Swapping residues in a minibinder against XerC

The target was the tyrosine recombinase XerC from Actinomycetes: MALGGDRNVHVDRDEVIGEFSRYLRLERDLSPHTVRAYLTDVGSLLDYMDGELEGLDIAVLRAWLAEQHGAGKARATLARRTACARTFTAYCHRRGWLPIDPGLLLGSAKAPRALPAVLDQQQAQAVLDAPSGDGEPKELRDQALLELLYATGVRVSELCSLDVDDVDRDRNVIRVMGKGRKERSVPFGLPALRALDRWCIHGRPLWVRAQSGPALFLGVRGGRIDAGTVRRVVHARLAQVEGAPDMGPHGLRHSAATHLLEGGADLRSVQELLGHASLNTTQIYTHVSIERLRAAYRQAHPRA

The starting binder had 71 residues: MREEEERELRELFQKYRALVEAEHEKFYRVKLEGGEDNEDLDEVYDQITENVFRLVAEYYEKVEEILEKYR

The two are predicted to dock like this:
Amino acid sequence: MALGGDRNVHVDRDEVIGEFSRYLRLERDLSPHTVRAYLTDVGSLLDYMDGELEGLDIAVLRAWLAEQHGAGKARATLARRTACARTFTAYCHRRGWLPIDPGLLLGSAKAPRALPAVLDQQQAQAVLDAPSGDGEPKELRDQALLELLYATGVRVSELCSLDVDDVDRDRNVIRVMGKGRKERSVPFGLPALRALDRWCIHGRPLWVRAQSGPALFLGVRGGRIDAGTVRRVVHARLAQVEGAPDMGPHGLRHSAATHLLEGGADLRSVQELLGHASLNTTQIYTHVSIERLRAAYRQAHPRA
Amino acid sequence: MREEEERELRELFQKYRALVEAEHEKFYRVKLEGGEDNEDLDEVYDQITENVFRLVAEYYEKVEEILEKYR
Repeated sequence: MALGGDRNVHVDRDEVIGEFSRYLRLERDLSPHTVRAYLTDVGSLLDYMDGELEGLDIAVLRAWLAEQHGAGKARATLARRTACARTFTAYCHRRGWLPIDPGLLLGSAKAPRALPAVLDQQQAQAVLDAPSGDGEPKELRDQALLELLYATGVRVSELCSLDVDDVDRDRNVIRVMGKGRKERSVPFGLPALRALDRWCIHGRPLWVRAQSGPALFLGVRGGRIDAGTVRRVVHARLAQVEGAPDMGPHGLRHSAATHLLEGGADLRSVQELLGHASLNTTQIYTHVSIERLRAAYRQAHPRA
Repeated sequence: MREEEERELRELFQKYRALVEAEHEKFYRVKLEGGEDNEDLDEVYDQITENVFRLVAEYYEKVEEILEKYR
């Protein structure tokens, strides 16, 4: 009986596969077809890790599954590999080869569908990093609105309604008038700040006209930007990203919100979210060390 | 017990991931039936995404509670 989890494990790849094969056949009584598929999946996982079983955690599992998705694997194949990973890590934990069972942290037993309305993190980065043109006012505007929309998750109508004075550069927040006339401050990071500055300094002045008023984002005729223009910008930028689903501003906003949970945000973005939440929804919190929060974040949101 | 803290954190994450996944399914169905750029559905899309933001905020509140419990 190899329970306990304290065992220092230096088991080579072939031994791990052989032991797991016996487990699947003799204790789980799985069909030969399923055993073969699972052993192929475990082989792939171990190769991805260079055979270092001790380093197998939730971040590794998610990165391995994400790489398989990026290689165009069918949804059913990803479901099988997720099930295999859970079976394997449970076995490794019971055997004492792993101190915890990281497969428990994978999502529902039903395979995650490809979520056509949600970008993965690499696709989101590609949308924001895709340069277009040579610094013309349209490019500067489009970059600023994409960066701000993704960074803040504000509604399209709220984005269109922003005025220049709604940007507080000292605090790195925008002031947004929400539903029910509720004003809120939403943080944004350095990439969005840089894009806003380039638009405001080098682009907006070339498009400003009498009808512009205080509008932050302008259409080509100098009036306040409309939602139709924002939709066209998002669709056009996504068309430049290979493999990205077609989506508009709603899909991009939804992706941004999802990334806050599924590890799409950097640690700074999580800290900024928690800071604002403590003002309104978490004022009953006692202080929690940043190190424990980072540990909880890493446990919940493995890096890809 | 650090092991119990880790188990509670894992169970919490799995719960909230499932709830967020349900919102993704709603988003997808609305998009398939009515199209993403249909202005009549803007409020529906906004509500779905606001639910995700609310779930994420709730998740981090509960993470804080678990961390405090085992301090």

All structures and binding effects described here were computed, and none was tested by experiment.

1. The first mutant combined L9Y, F13Y and V56A. On the binder's first helix, L9 had touched target A296 and F13 target L261 and A300; on the second, V56 had rested against target L260 and L261. Predicted affinity increased, making this the best design so far. In a shifted pose, Y9 lay against target D266 and L267 and hydrogen-bonded to the G264 backbone, Y13 met target L261, G264 and A265, and A56 kept valine's partners. Tyrosine may have suited this mix of hydrophobic side chains and exposed backbone, though no single swap could be credited.

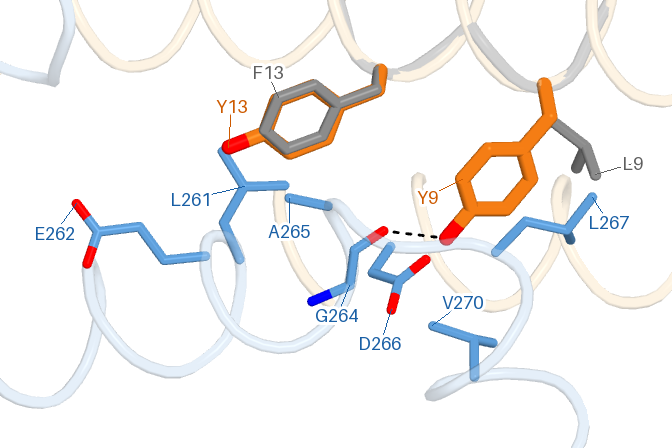
F13Y and L9Y near target L261, G264 and L267, with old side chains gray, new ones orange and target residues blue. Only one of the repeated predictions is pictured each time, with dashes for its possible hydrogen bonds; the text counts only contacts that most of the models share.

2. Next came E25L, E50W and V52Y. Binder E25 had no steady partner, but on the second helix E50 had formed salt bridges with target R155 and R253, and V52 had touched target A257. This mutant was predicted to bind far more weakly and was dropped. It could not be placed reliably on the target. Losing an acid beside the arginines and crowding the interface with large rings were both plausible causes.

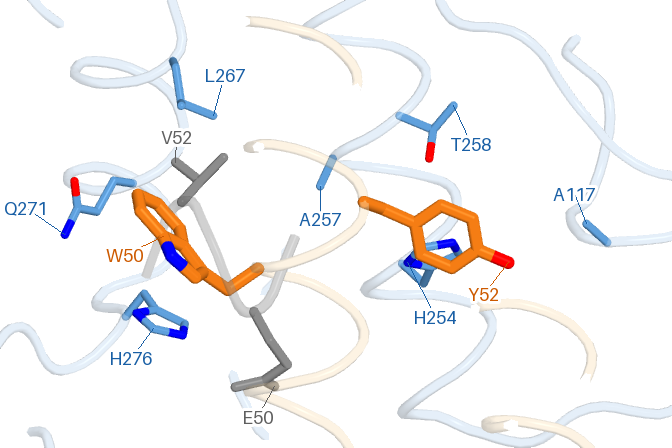
E50W and V52Y, shown with target H254, A257 and T258.

3. Y9L restored the original leucine, alongside E21V and Y45M. Y9 had engaged target G264, D266 and L267, E21 had grazed target L115, and Y45, on the second helix, had leaned on target H250. Predicted affinity decreased sharply, so the swaps were discarded. The pose moved, L9 kept only target L267, and binder K31 lost its hydrogen bond to the target D246 backbone. V21 and M45 retained their predecessors' partners. Losing aromatic surface may have mattered, but the contacts hardly explained so large a drop.

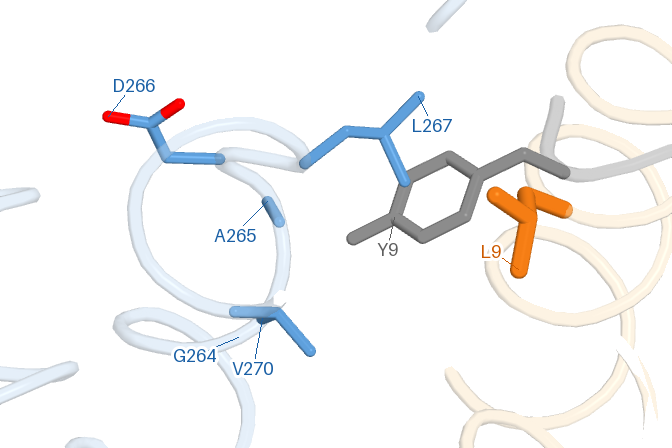
Y9L beside target G264, D266 and L267.

4. This mutant carried E33T, Y59N and L67S. E33 had made no lasting contact. Late in the second helix, Y59 had touched target L261 and hydrogen-bonded to the G264 backbone, while L67 had met target Q271. Weaker binding was predicted, and the best design so far stood. N59 reached only target L261, T33 and S67 held nothing, and binder Y9 lost target G264 and D266 as the pose shifted. Small polar side chains probably covered this surface less well.

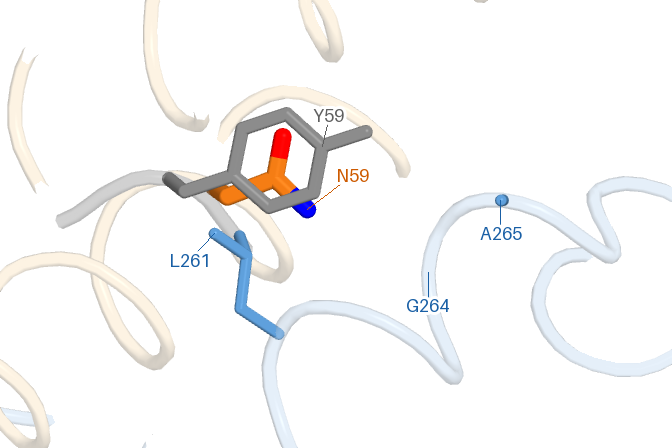
Y59N with target L261, G264 and A265.

5. G35Y, D37A and E39K altered the binder's connecting loop and the start of its second helix. G35 had no regular partner, D37 had touched target R231 and hydrogen-bonded to H235, and E39 had paired with the same arginine. The result was a large decrease in predicted affinity, and none was kept. The binder shifted, with all the new residues lacking stable contacts. Removing one acid and reversing another's charge likely spoiled the attraction to target R231; replacing glycine may also have strained the loop.

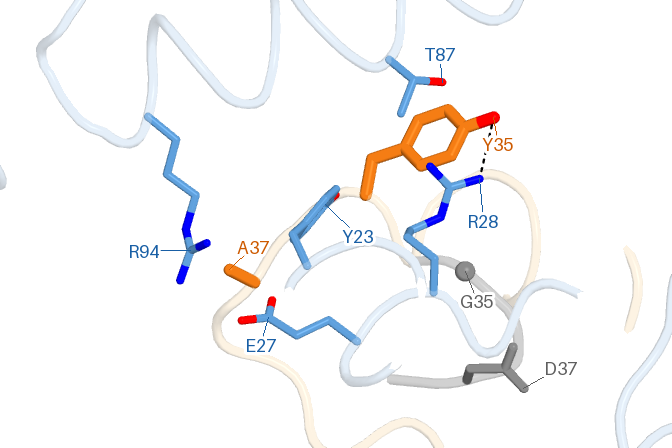
D37A and G35Y, shown with target Y23, R28 and R94.

6. E36Y, E39D and Y59H followed. From the loop, E36 had hydrogen-bonded to the backbone of target G248, H250 and G251. E39 had paired with target R231, and Y59 had contacted target L261 and G264. The mutant was set aside, being predicted to bind much more weakly. In the altered pose, Y36 merely brushed target H33, D39 had no steady partner, and H59 kept only target L261. A carboxylate can accept hydrogen bonds from several backbone NH groups at once, a role tyrosine was unlikely to fill.

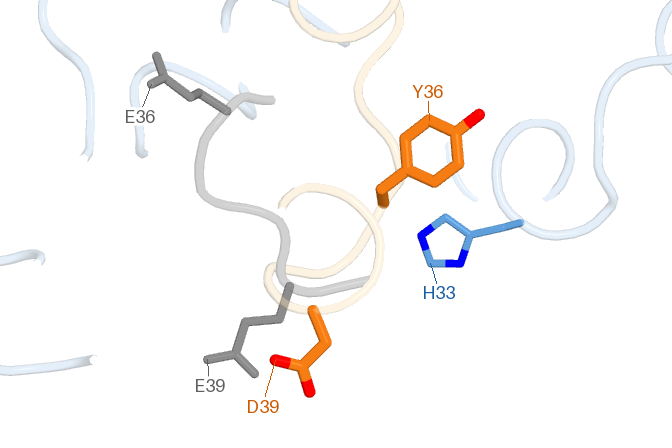
E36Y and E39D, shown with target H33.

7. The swaps here were Y9F, R17K and L67F. Y9 had contacted target D266, L267 and the G264 backbone, R17 had skimmed target L261, and L67 had touched target Q271. Predicted affinity was essentially unchanged, so the best design so far remained. F9 gave up the hydrogen bond but lay along target A265, D266, L267 and V270. K17 still skimmed target L261, while F67 met target L267, V270, Q271 and L274. Either the Y9 hydroxyl mattered little or the added hydrophobic contact offset its loss.

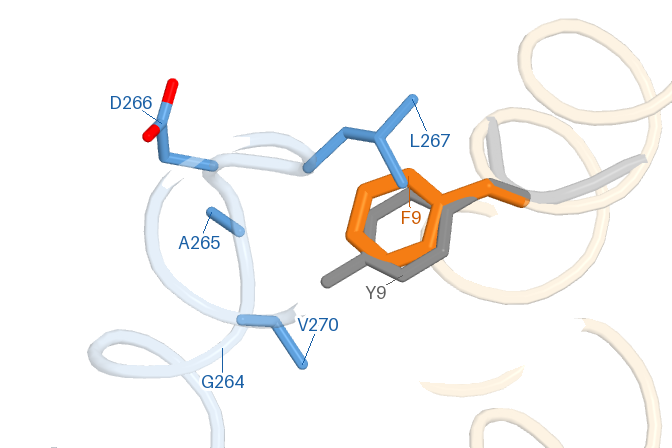
Y9F near target A265, D266, L267 and V270.

8. E25Y on the first helix was joined by A57L and Y59L on the second. E25 had been unengaged, A57 had touched target Y285, and Y59 had held target L261 and G264. Binding was predicted to stay about the same, and the swaps were not adopted. The pose shifted, bringing Y25 against target A111 and L57 against target A296. L59 only grazed tyrosine's former partners, but binder Y60 gained a hydrogen bond to the target G263 backbone. Y59 thus seemed replaceable, at least with these accompanying changes.

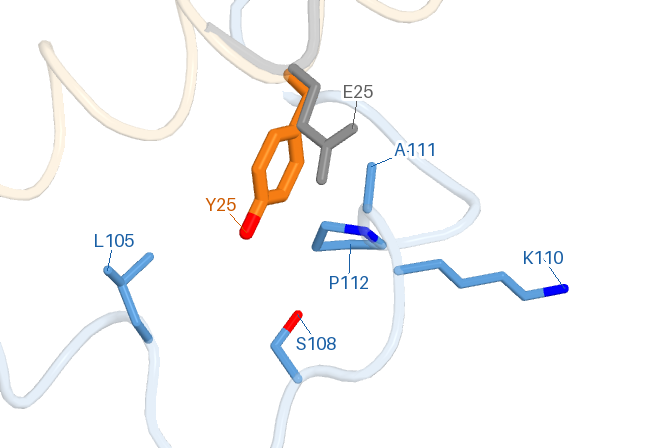
E25Y near target K110, A111 and P112.

9. Another mutant brought together K31A, D37Y and A57R. K31, late in the first helix, had hydrogen-bonded to the target D246 backbone; D37 had engaged target R231 and H235, and A57 target Y285. Predicted affinity decreased, and the mutant was rejected. None of the replacements found a lasting partner, and binder E39 lost its salt bridge to target R231 in the shifted pose. As in mutant 5, disrupting the polar contacts around the loop was a likely cost.

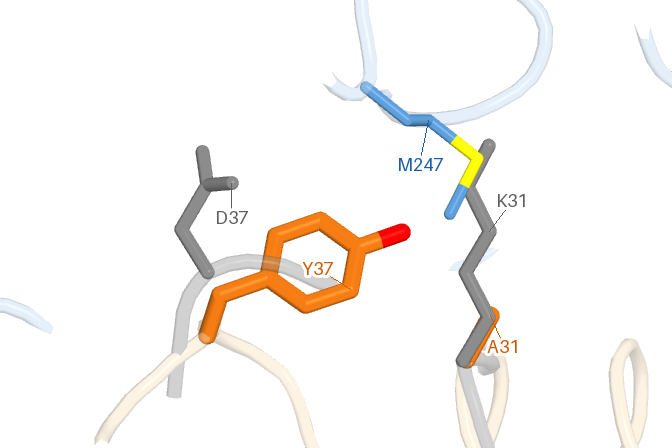
D37Y and K31A, shown with target M247.

10. F27G, R29F and L67Q were tried together. On the first helix, F27 had nestled against target H250, G251 and H254, while R29 had no steady contact. L67 had touched target Q271. Far weaker binding was predicted, and the swaps went no further. No trustworthy pose emerged. Glycine removed a ring from the middle of the interface and tends to destabilize helices, making F27G the leading suspect, though it was not tested alone.

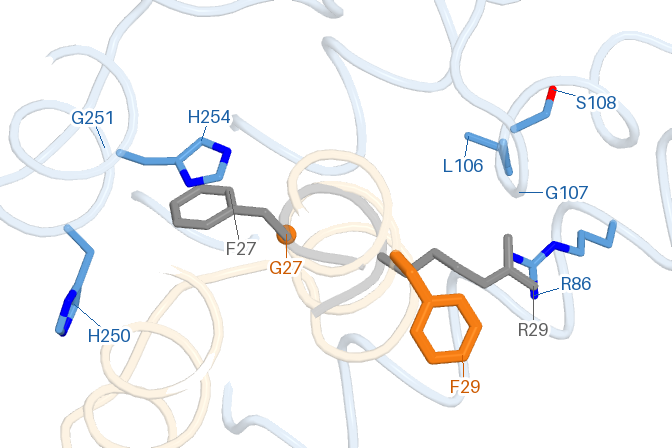
R29F and F27G, shown with target H250, G251 and H254.

11. This mutant paired Y28R, on the first helix, with E50D and L67F. Y28 had lacked a steady partner, E50 had bridged target R155 and R253, and L67 had met target Q271. It was predicted to bind more tightly and became the best design so far. R28 lightly touched target L115 and A117, D50 preserved the salt bridges, and F67 rested on target L274. Binder H24 and L32 gained target A117 and A79, respectively, while Y9 lost its hydrogen bond. A shorter acid apparently still suited the arginines, but the source of the gain was unclear, since L67F had also appeared in the neutral mutant 7.

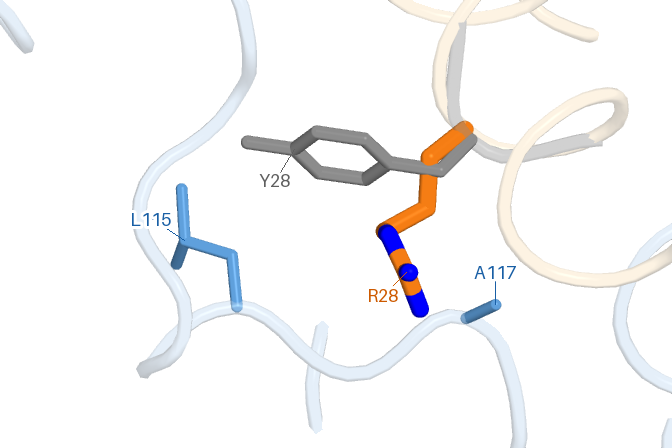
Y28R beside target L115 and A117.

12. On that new background, Y13W, Y16V and E33D changed the first helix. Y13 had lain against target L261 and A265, Y16 had brushed target L261, and E33 had brushed target A83. Predicted affinity hardly moved, and the swaps were left out. W13 kept tyrosine's partners, V16 settled against target L261, and D33 made no steady contact. Binder R17 lost a salt bridge to target E262. Position 13 appeared to tolerate either large aromatic residue.

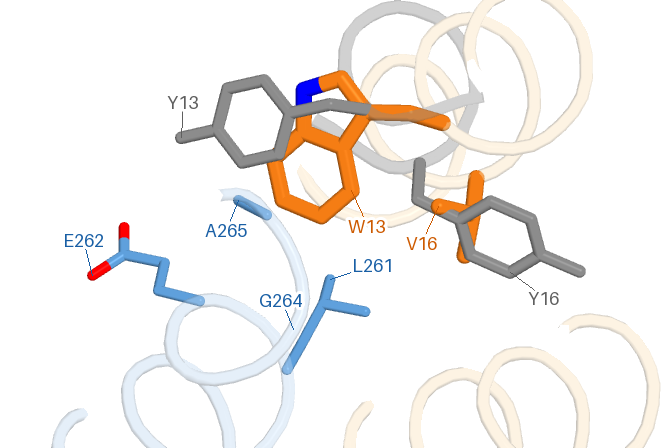
Y13W and Y16V near target L261, E262 and A265.

13. H24F, E36Q and D37Q came next. H24, midway along the first helix, had touched target A117 and T258 and hydrogen-bonded to H254. E36 had gripped the backbone around target H250, and D37 had engaged target R231 and H235. A steep decrease in predicted affinity ruled out keeping them. The model gave no dependable placement. Phenylalanine could not supply histidine's hydrogen bond, and glutamine lacked the acids' charge, so several anchors may have weakened together.

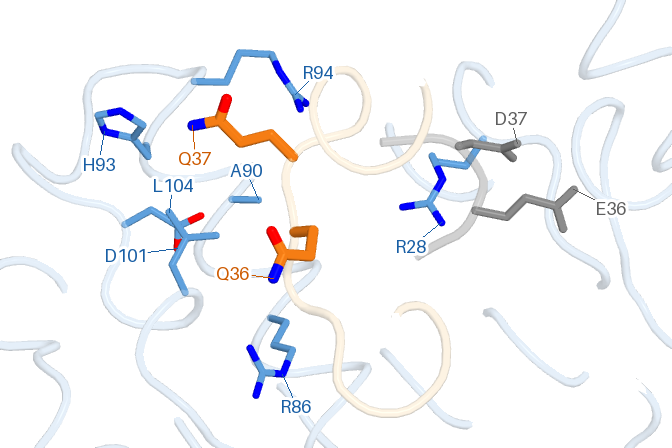
D37Q and E36Q, shown with target R86, H93 and R94.

14. E36N was combined with D46W and Y60L, both on the second helix. E36 had held the backbone of target G248, H250 and G251, D46 had formed salt bridges with target R155 and R253, and Y60 had hydrogen-bonded to the backbone of target L260 and G264. The prediction was for much weaker binding, so the best design so far stayed. The binder's position was too uncertain to assign contacts. Each swap removed a charge or hydroxyl used at the interface, and any could have contributed.

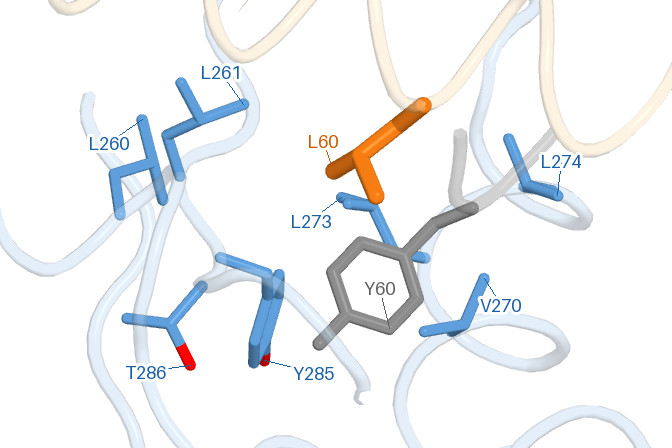
Y60L with target L260, L261 and V270.

15. H24I, F27Q and Y45N each replaced a ring. H24 had contacted target A117, H254 and T258, F27 target A117, H250, G251 and H254, and Y45 target H250. Predicted affinity decreased greatly, and these swaps were also abandoned. No convincing complex was modeled. The target histidines probably favored broad rings against them, consistent with mutants 3, 10 and 13.

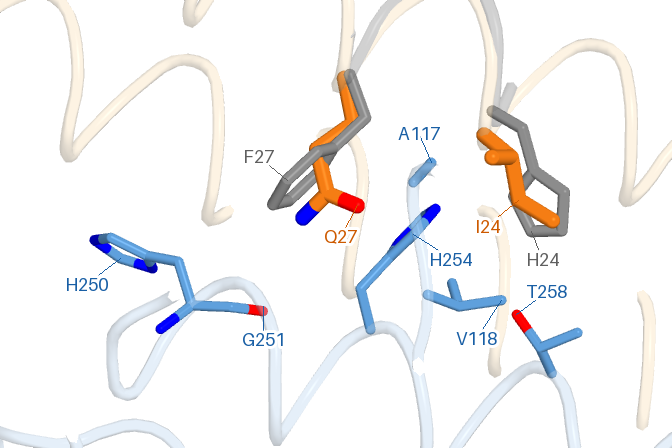
H24I and F27Q near target H250, H254 and T258.

The best design overall was mutant 11, carrying L9Y, F13Y, Y28R, E50D, V56A and L67F. It had a confidently modeled interface and was predicted to bind far more tightly than the starting binder.

Its sequence was: MREEEEREYRELYQKYRALVEAEHEKFRRVKLEGGEDNEDLDEVYDQITDNVFRLAAEYYEKVEEIFEKYR

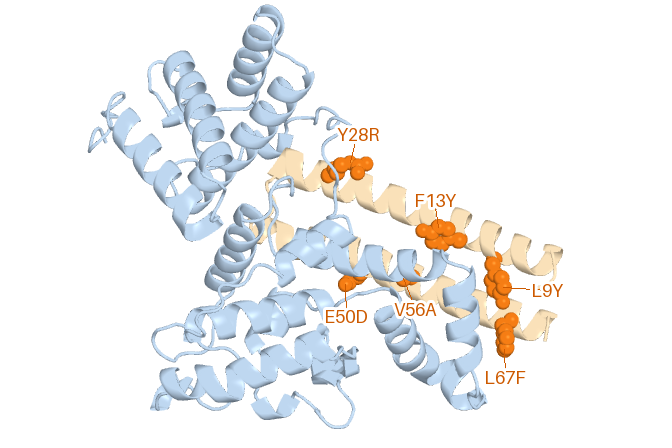
The final complex, with the target pale blue, the binder pale orange and side chains that differ from the start as orange spheres.

Because swaps always came in groups, the roles of individual positions remained inferences. The predictions favored acids at binder 46 and 50 facing target R155 and R253, glutamate at 36 against the backbone around target H250, and D37 and E39 near target R231 and H235. Around target H250 and H254, they favored a hydrogen-bonding histidine at binder 24 and aromatic rings at 27 and 45. Along target L260 to L274, they favored aromatics at binder 9 and 13, tyrosine at 60 and a hydrophobic residue at 67, with alanine accommodated at 56. Changes to avoid included neutralizing or reversing the interface acids, stripping the central rings, and putting small polar residues at binder 59 and 67.